# A nanobody against a Streptomyces anti-sigma factor antagonist

The target, an anti-sigma factor antagonist from Streptomyces or one domain of it: MTARQVGDAIVLALRGDLDLESIAPLAPAVGEAGRTVTGPVVVDLSGVDFADSTTVNVLLRARGELGARLRLAQPSAFVRRLFDVIGLEQALPVYETVEDALAVTGPAG

The starting binder, a nanobody of 115 residues: QLQLVESGGGLVQAGGSMRLSCAASRNIGKYIVGWHRQAPGKQRELVAKIFDDFTKQADSVKGRFTISRDNTKNTVYLQMNSLKVEDTAVYYCAALGLFTDAKYWGQGTQVTVSS

Modelled complex:
């Protein structure tokens, strides 16, 4: 997992096979990012080869804590299929690219 | 409840092949199904897992073991080739629900690789 700051946002990139052990750094990293910046925290999912319910649960908890500031982007083919089977698109909106996720300034009305 | 029954274990010579089967009592399309193994005195470890068309194998068995499934039979297979003595273990089938934390285990099947 890597992190980079882009203006008032932070991008957290996940990679590889995510399970209970390997996902453990994500929740602390989201918390740190939320305290460090005032803008969105974007989770880049392009490098995720495999994941399970433990990853989904961490993402759902992070969404509950940060609300609309938590954004998911660039889902891998695996992540797309996992979210489709679970039916989580409304609870965890996903942007096609990190750039799209960074460009959203919130609802204007 | 989901029930899992492993079969296909037994005694095999090193260099040989064996196929394990995990028969499920219900459709497994919404589960991540995996094979785990536990050698005497060691912790249980993941060997391979499958979800839809996506598979992942542990590095220790990559290139030798293949996981697959037949949804018409609700069965997951582990094809084990080029077997080594260190592959000797009880092999367990497990299924993890995608939406819940529910995890189901079979009773296990013994694989013994003799030199």
């Amino acid at each position: 997992m890597t992190a980079r700051q882009v203006g008032d946002a932070i991008v957290l990139a996940l990679r590889g096979d995510l399970d209970l052990e390997s996902i453990a750094p994500l929740a602390p990293a989201v918390g740190e990012a939320g305290r460090t910046v005032t803008g969105p925290v974007v989770v880049d999912l392009s490098g995720v080869d495999f994941a399970d319910s433990t990853t989904v649960n961490v993402l759902l908890r992070a969404r509950g804590e940060l609300g609309a500031r938590l954004r998911l982007a660039q889902p891998s083919a695996f992540v797309r299929r996992l979210f489709d089977v679970i039916g989580l698109e409304q609870a965890l909106p996903v942007y096609e690219t990190v750039e799209d996720a960074l460009a959203v300034t919130g609802p204007a009305g | 409840q989901l029930q899992l029954v492993e079969s296909g274990g037994g005694l095999v010579q090193a260099g040989g092949s064996m196929r394990l089967s995990c028969a499920a009592s219900r459709n497994i399309g919404k589960y991540i199904v995996g094979w785990h193994r536990q050698a005497p005195g060691k912790q249980r470890e993941l060997v391979a897992k499958i979800f839809d068309d996506f598979t992942k194998q542990a590095d220790s068995v990559k290139g030798r073991f293949t996981i697959s499934r037949d949804n018409t039979k609700n069965t997951v297979y582990l094809q084990m080739n080029s077997l080594k003595v260190e592959d000797t273990a009880v092999y367990y089938c497990a299924a993890l629900g995608l939406f819940t934390d529910a995890k189901y285990w079979g009773q296990g099947t013994q694989v013994t690789v003799s030199s």

Numbering is sequential along each chain and follows no antibody scheme. The target site combined helical residues (S53, A77, F78, R81, L82, V85 and I86) with loop residues (D17, F50, A51 and D52), giving a largely hydrophobic surface with a few charges.

In the binder's CDR2, F51 and F54 lay against target F78 and its neighbours, K49 formed a salt bridge with target D17, and binder D52 formed another with target R81. I32 of CDR1 rested on target F50 and D52, while CDR3 reached from target D52 to I86. Note that each chain had its own D52.

All effects on binding, like the structures behind them, were computed rather than measured. Each design was built on the best one so far, called the template, and its edits were carried forward only if it improved on that template.

## The CDR2 aromatics and the CDR3 contact with target S53

Grafting F51Y+T100K onto the starting template was predicted to loosen its grip greatly. Binder F51 had nestled among target F50, F78, R81, L82 and V85, whereas T100 only grazed target S53. The design could not be placed reliably on the target, so its new contacts were unknown. An added hydroxyl may have suited the greasy surroundings of position 51 poorly, but the lysine could also have contributed.

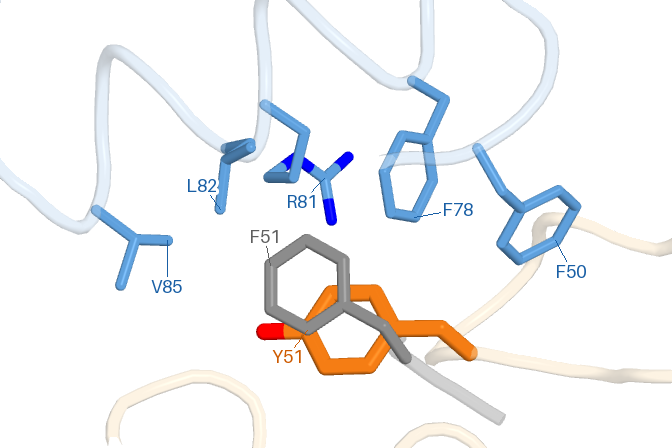
F51Y beside target F50, F78, R81, L82 and V85, with the old side chain gray, the new one orange and the target's residues blue. The close-ups each come from a single predicted structure, whose polar contacts are dashed; the text counts only contacts that most of the models share.

Bearing L96D+D101G, the binder was predicted to bind more strongly, and this design became the template. Binder L96 had leaned on target D52; the new aspartate hydrogen-bonded to target S53, although it sat near the like charge of target D52. Position 101 gave up a hydrogen bond to target N57 and only brushed S53. Elsewhere, binder K30 gained contact with target V85 as L98 lost it, and F99 left target I86. The new hydrogen bond or a more flexible loop may have outweighed the repulsion, but neither edit was tested alone.

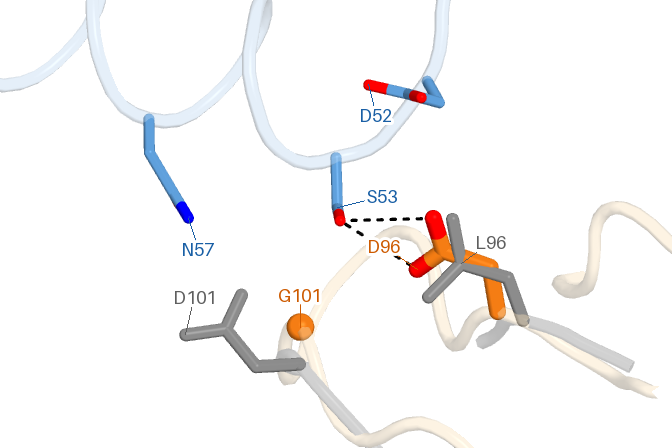
L96D+D101G with target D52, S53 and N57.

## CDR2 between target D17 and R81

For K30M+K49V, predicted affinity was far lower than the template's. Valine still lay against target F50 but could not replace the lysine's salt bridge to target D17, and M30 kept little of the contact with target V85. The binder shifted, bringing its F99 onto V85. Loss of the charge pair was a plausible cause, though both edits weakened contacts.

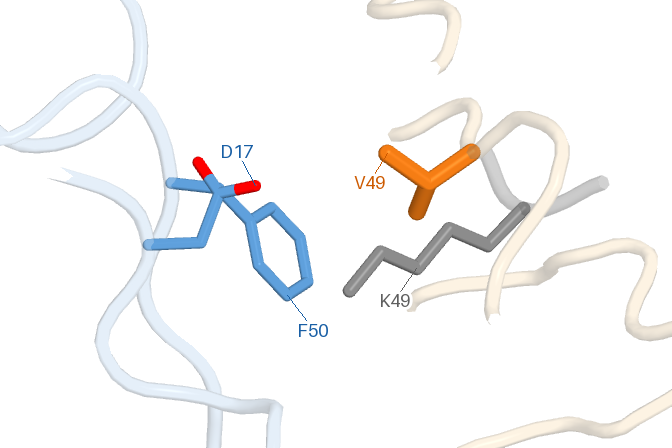
K49V with target D17 and F50.

The computed verdict on F51M+D52Y was a severely impaired binder. These edits removed both the ring that lay on target F78, R81, L82 and V85 and the carboxylate paired with R81. No trustworthy arrangement of the complex emerged. Methionine is hydrophobic but lacks a rigid flat face, and tyrosine offers arginine no countercharge.

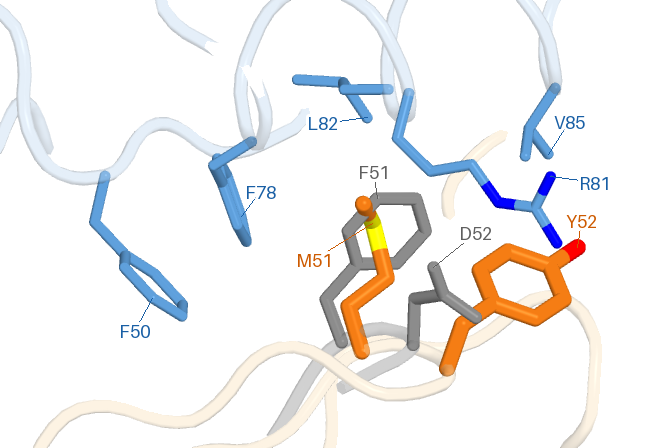
F51M+D52Y with target F50, F78, R81, L82 and V85.

The K49H+F54Q design showed much poorer predicted binding. Binder K49 had bridged to target D17, and F54 had covered target A77, F78 and R81. Where their replacements would sit remained uncertain. Histidine is shorter than lysine and mostly neutral, while glutamine is polar, so a charge pair and hydrophobic cover may have been lost together.

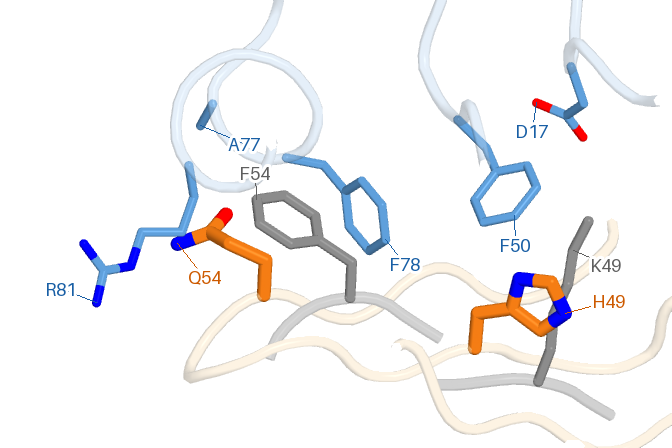
K49H+F54Q with target D17, F50, A77, F78 and R81.

Introducing F54W+L98K sharply weakened the template's modelled grip. The binder found no dependable position on the target. Tryptophan may have been too bulky for the place F54 held beside target A77 and F78. Alternatively, lysine may have been unwelcome where L98 had touched hydrophobic target L82 and I86, even with the acidic target D52 nearby.

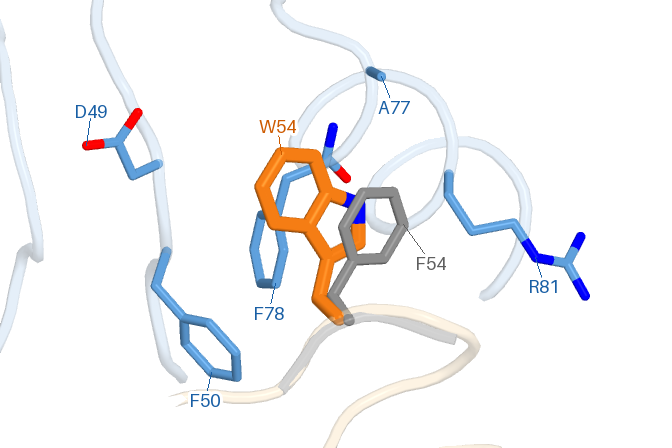
F54W, laid onto the template's pose, with target D49, F50, A77, F78 and R81.

With F51R+G101Q, the binder was expected to bind far less strongly. Its placement was unresolved, but the old contacts suggested a reason: arginine would bring a positive charge among target F78, L82 and V85, next to the positive R81. Glutamine also replaced a glycine that had hardly met the target but may have helped shape CDR3.

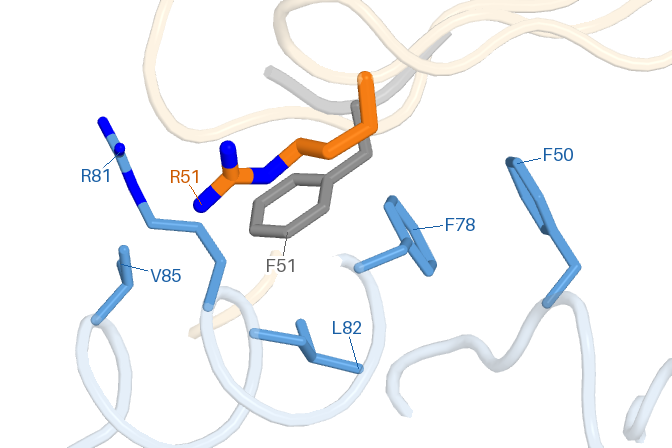
F51R with target F50, F78, R81, L82 and V85.

Computed affinity for D52K+G101D fell far below that of the template. The first edit reversed the charge facing target R81, presumably turning attraction into repulsion. The second restored the original aspartate to a loop that now also carried D96. With no reliable model of the complex, the two effects could not be separated.

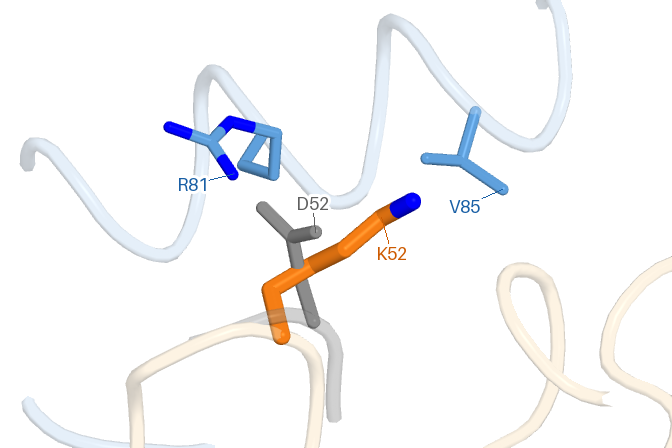
D52K with target R81 and V85.

I50L+F51V was judged a much weaker binder in the prediction. Binder position 50 made only glancing contact before and after. V51 still touched target F78, R81 and L82 but no longer reached V85. The binder moved, and its K30, I32 and L98 lost their respective contacts with target V85, F50 and L82. Fresh contacts elsewhere did not compensate, suggesting that valine was too small to stand in for the ring.

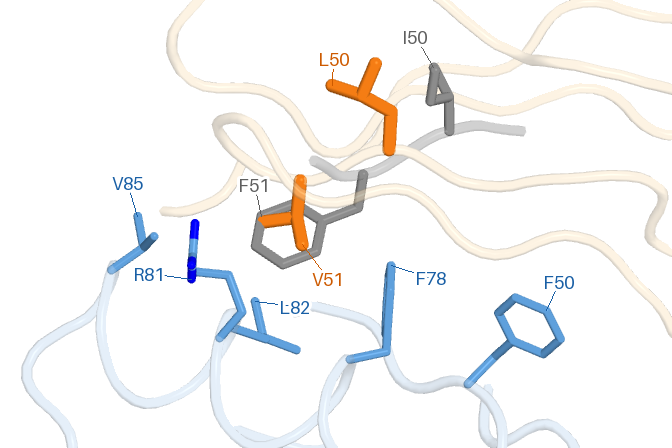
I50L+F51V with target F50, F78, R81, L82 and V85.

## CDR1, the salt bridges and the patch at target V85 and I86

The I32R+D52S design showed poorer binding in the model. R32 kept the isoleucine's contacts with target F50 and D52. Binder S52 traded the salt bridge with target R81 for a hydrogen bond, and neighbouring binder D53 took up a salt bridge to that arginine. This partial replacement may explain why the loss was smaller than in the earlier designs that changed binder D52.

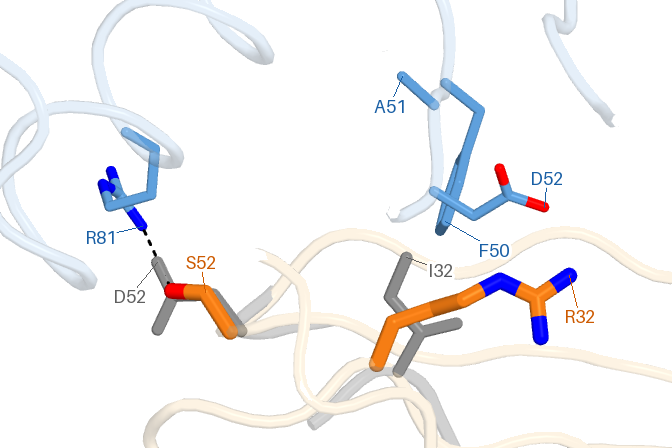
I32R+D52S with target F50, A51, D52 and R81.

Adding K30I+F99I to the template left its predicted grip about the same, and the edits were not kept. I99 settled against target I86, where F99 had made no lasting contact, while I30 lost most of the lysine's contact with target V85. A small gain and a small loss may have cancelled, or neither may have mattered much.

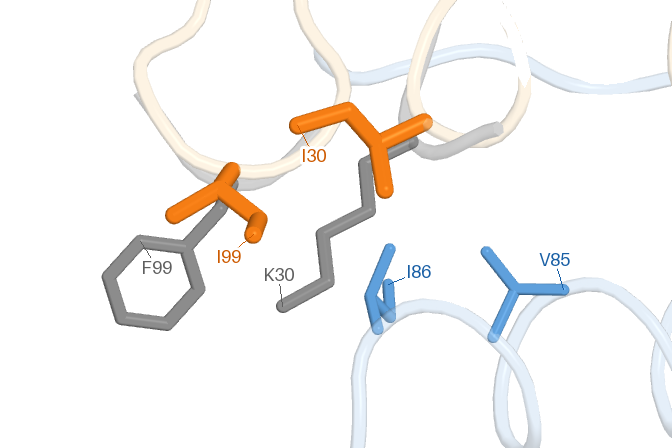
K30I+F99I with target V85 and I86.

Carrying D52Y+G101T, the binder was predicted to bind much more weakly. No convincing complex was obtained. Tyrosine again removed the charge paired with target R81, this time with binder F51 intact. That strengthened the case for aspartate at binder position 52, although the loss of G101 remained a competing explanation.

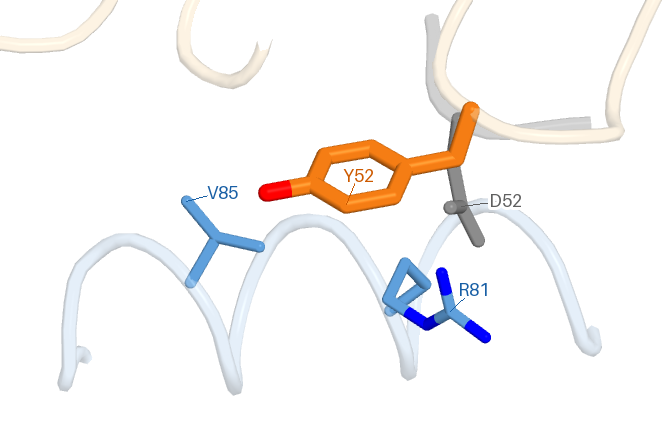
D52Y with target R81 and V85.

For I28L+G29R, modelled affinity was similar to the template's, so the template stood. Binder position 28 had no persistent contact with either side chain. R29 rested on target V85, which glycine had only skimmed, showing that an extra contact need not bring a predicted gain.

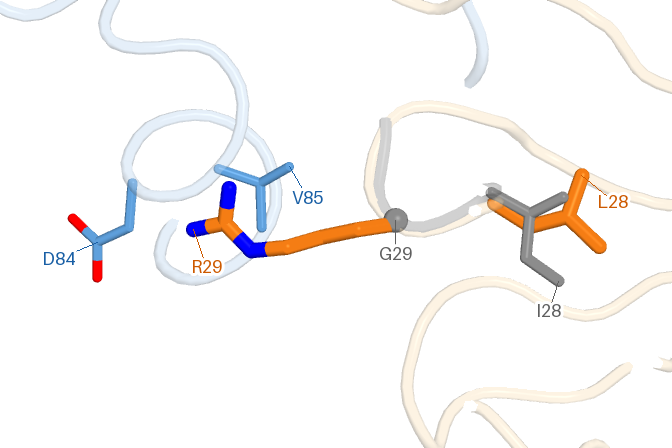
I28L+G29R with target D84 and V85.

The predicted verdict on K49H+G101T was a heavily impaired binder. It could not be positioned with confidence. Unlike the earlier histidine design, this one retained binder F54, which pointed toward the shared loss of the lysine that bridged to target D17. However, G101T had also appeared in another large loss, so histidine could not take all the blame.

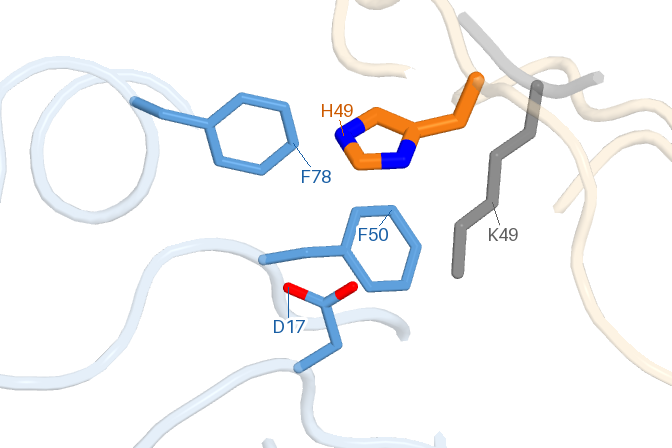
K49H with target D17, F50 and F78.

## The hydrophobic face from target F78 to I86

Placing I50V+F51L on the template greatly loosened its computed grip. Binder position 50 still scarcely reached target F50. L51 kept contact with target F78 and L82 but lost R81 and V85, and new CDR3 contacts with target S53 did not make up the difference. As with valine, hydrophobicity without the ring's breadth appeared insufficient.

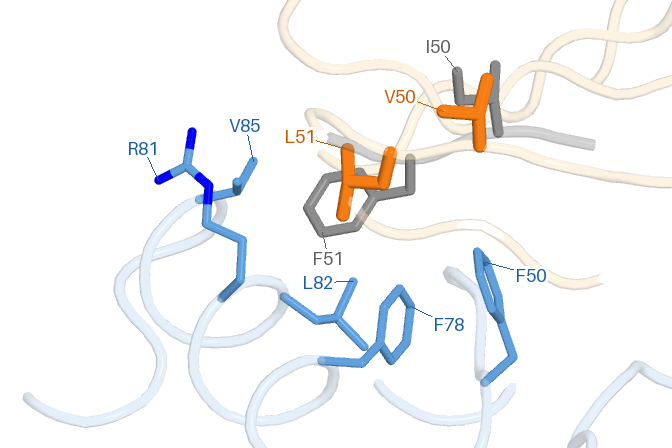
I50V+F51L with target F50, F78, R81, L82 and V85.

Bearing K49Q+F51Y, the binder was modelled as binding far less strongly. Q49 touched target F50 and F78 and hydrogen-bonded to the backbone of target A51, but the salt bridge to D17 was gone. Y51 stayed on target F78, L82 and V85. The binder slid, and both its Y51 and its D52 stopped packing against target R81. A neutral hydrogen bond may have been a poor substitute for the charge pair, or the tyrosine hydroxyl may have disturbed the fit.

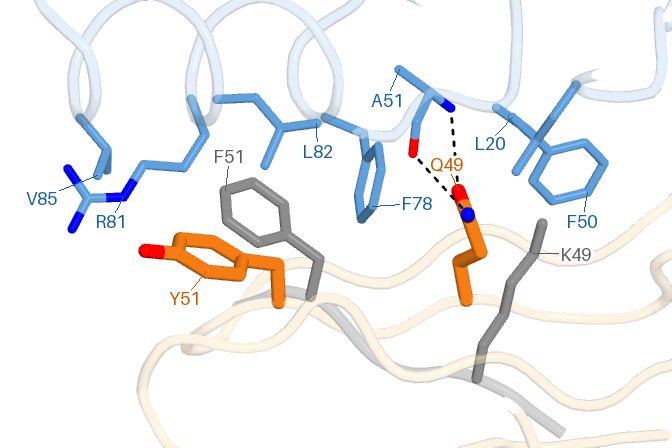
K49Q+F51Y with target L20, F50, A51, F78, R81, L82 and V85.

Predicted affinity for G97D+F99M was higher, and this design became the template. M99 lay against target I86, a contact F99 had lacked, while D97, like the glycine before it, only brushed target S53. Binder D96 gained a hydrogen bond to the backbone of S53. Flexible methionine may have fitted I86 well, or D97 may have steadied the loop. Contacts alone did not settle this: I99 had reached I86 without an overall gain, and the backbone bond had also appeared in designs that fared worse.

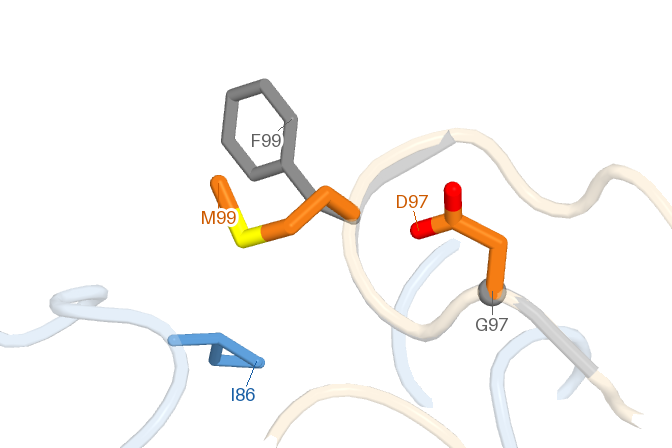
G97D+F99M with target I86.

K30I+Q57Y was predicted to give a binder roughly equivalent to the new template and was not carried forward. I30 again loosened the contact with target V85, and binder position 57 had no consistent contact before or after. Since both designs containing K30I changed little, the lysine's contact seemed dispensable.

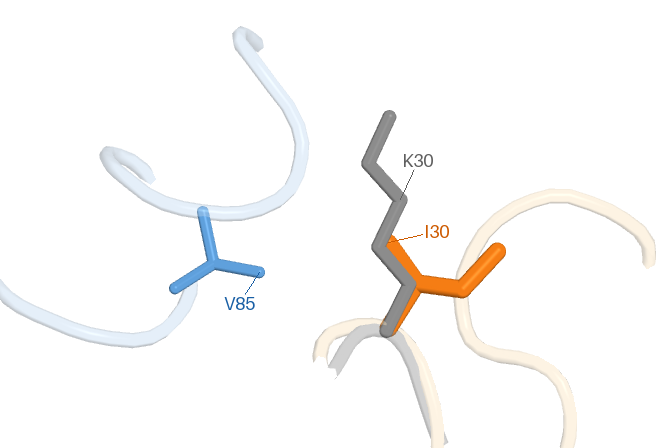
K30I with target V85.

The F51S+F54Y design showed far poorer predicted binding. In the template, these rings had together covered target F50, A77, F78, R81, L82 and V85; the edited binder had no well-defined placement. Small, polar serine probably left much of that surface uncovered, and the effect of the hydroxyl at position 54 could not be read separately.

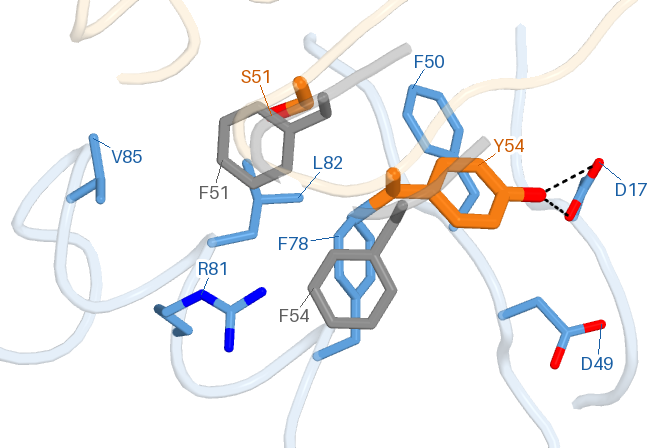
F51S+F54Y with target D17, D49, F50, F78, R81, L82 and V85.

## The whole interface

The best design carried L96D+G97D+F99M+D101G, all in CDR3. It was predicted to bind far better than the starting nanobody, and its interface was modelled with confidence.

Its sequence: QLQLVESGGGLVQAGGSMRLSCAASRNIGKYIVGWHRQAPGKQRELVAKIFDDFTKQADSVKGRFTISRDNTKNTVYLQMNSLKVEDTAVYYCAADDLMTGAKYWGQGTQVTVSS

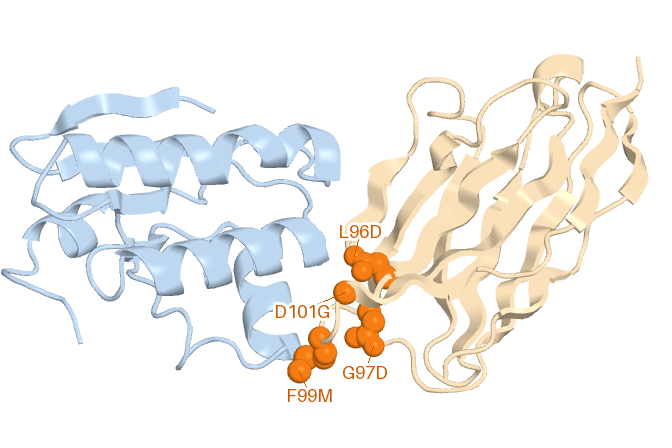
The final complex, with the target pale blue, the binder pale orange and the side chains that differ from the start as orange spheres.

The predictions favored an aromatic centre flanked by complementary charges. Binder F51 and F54 covered the hydrophobic surface around target F50 and F78, with positive K49 facing target D17 and negative binder D52 facing target R81. Binder I32 and K56 added packing on target F50. Every design that altered position 49, 51, 52 or 54 fared worse, although edits always came in pairs, so each position's role remained an inference.

The room for improvement lay in CDR3. There the favored combination was aspartate at 96 to hydrogen-bond with target S53, aspartate at 97, hydrophobic L98 and M99 against target I86, and glycine at 101. Binder positions 28 to 30 and 57 tolerated the changes tried without benefit. The predictions argued against shrinking F51, making either aromatic position more polar, and neutralizing or reversing either salt bridge. Less certainly, they also disfavored extra bulk at 54, a positive charge at 98 and replacing the glycine at 101.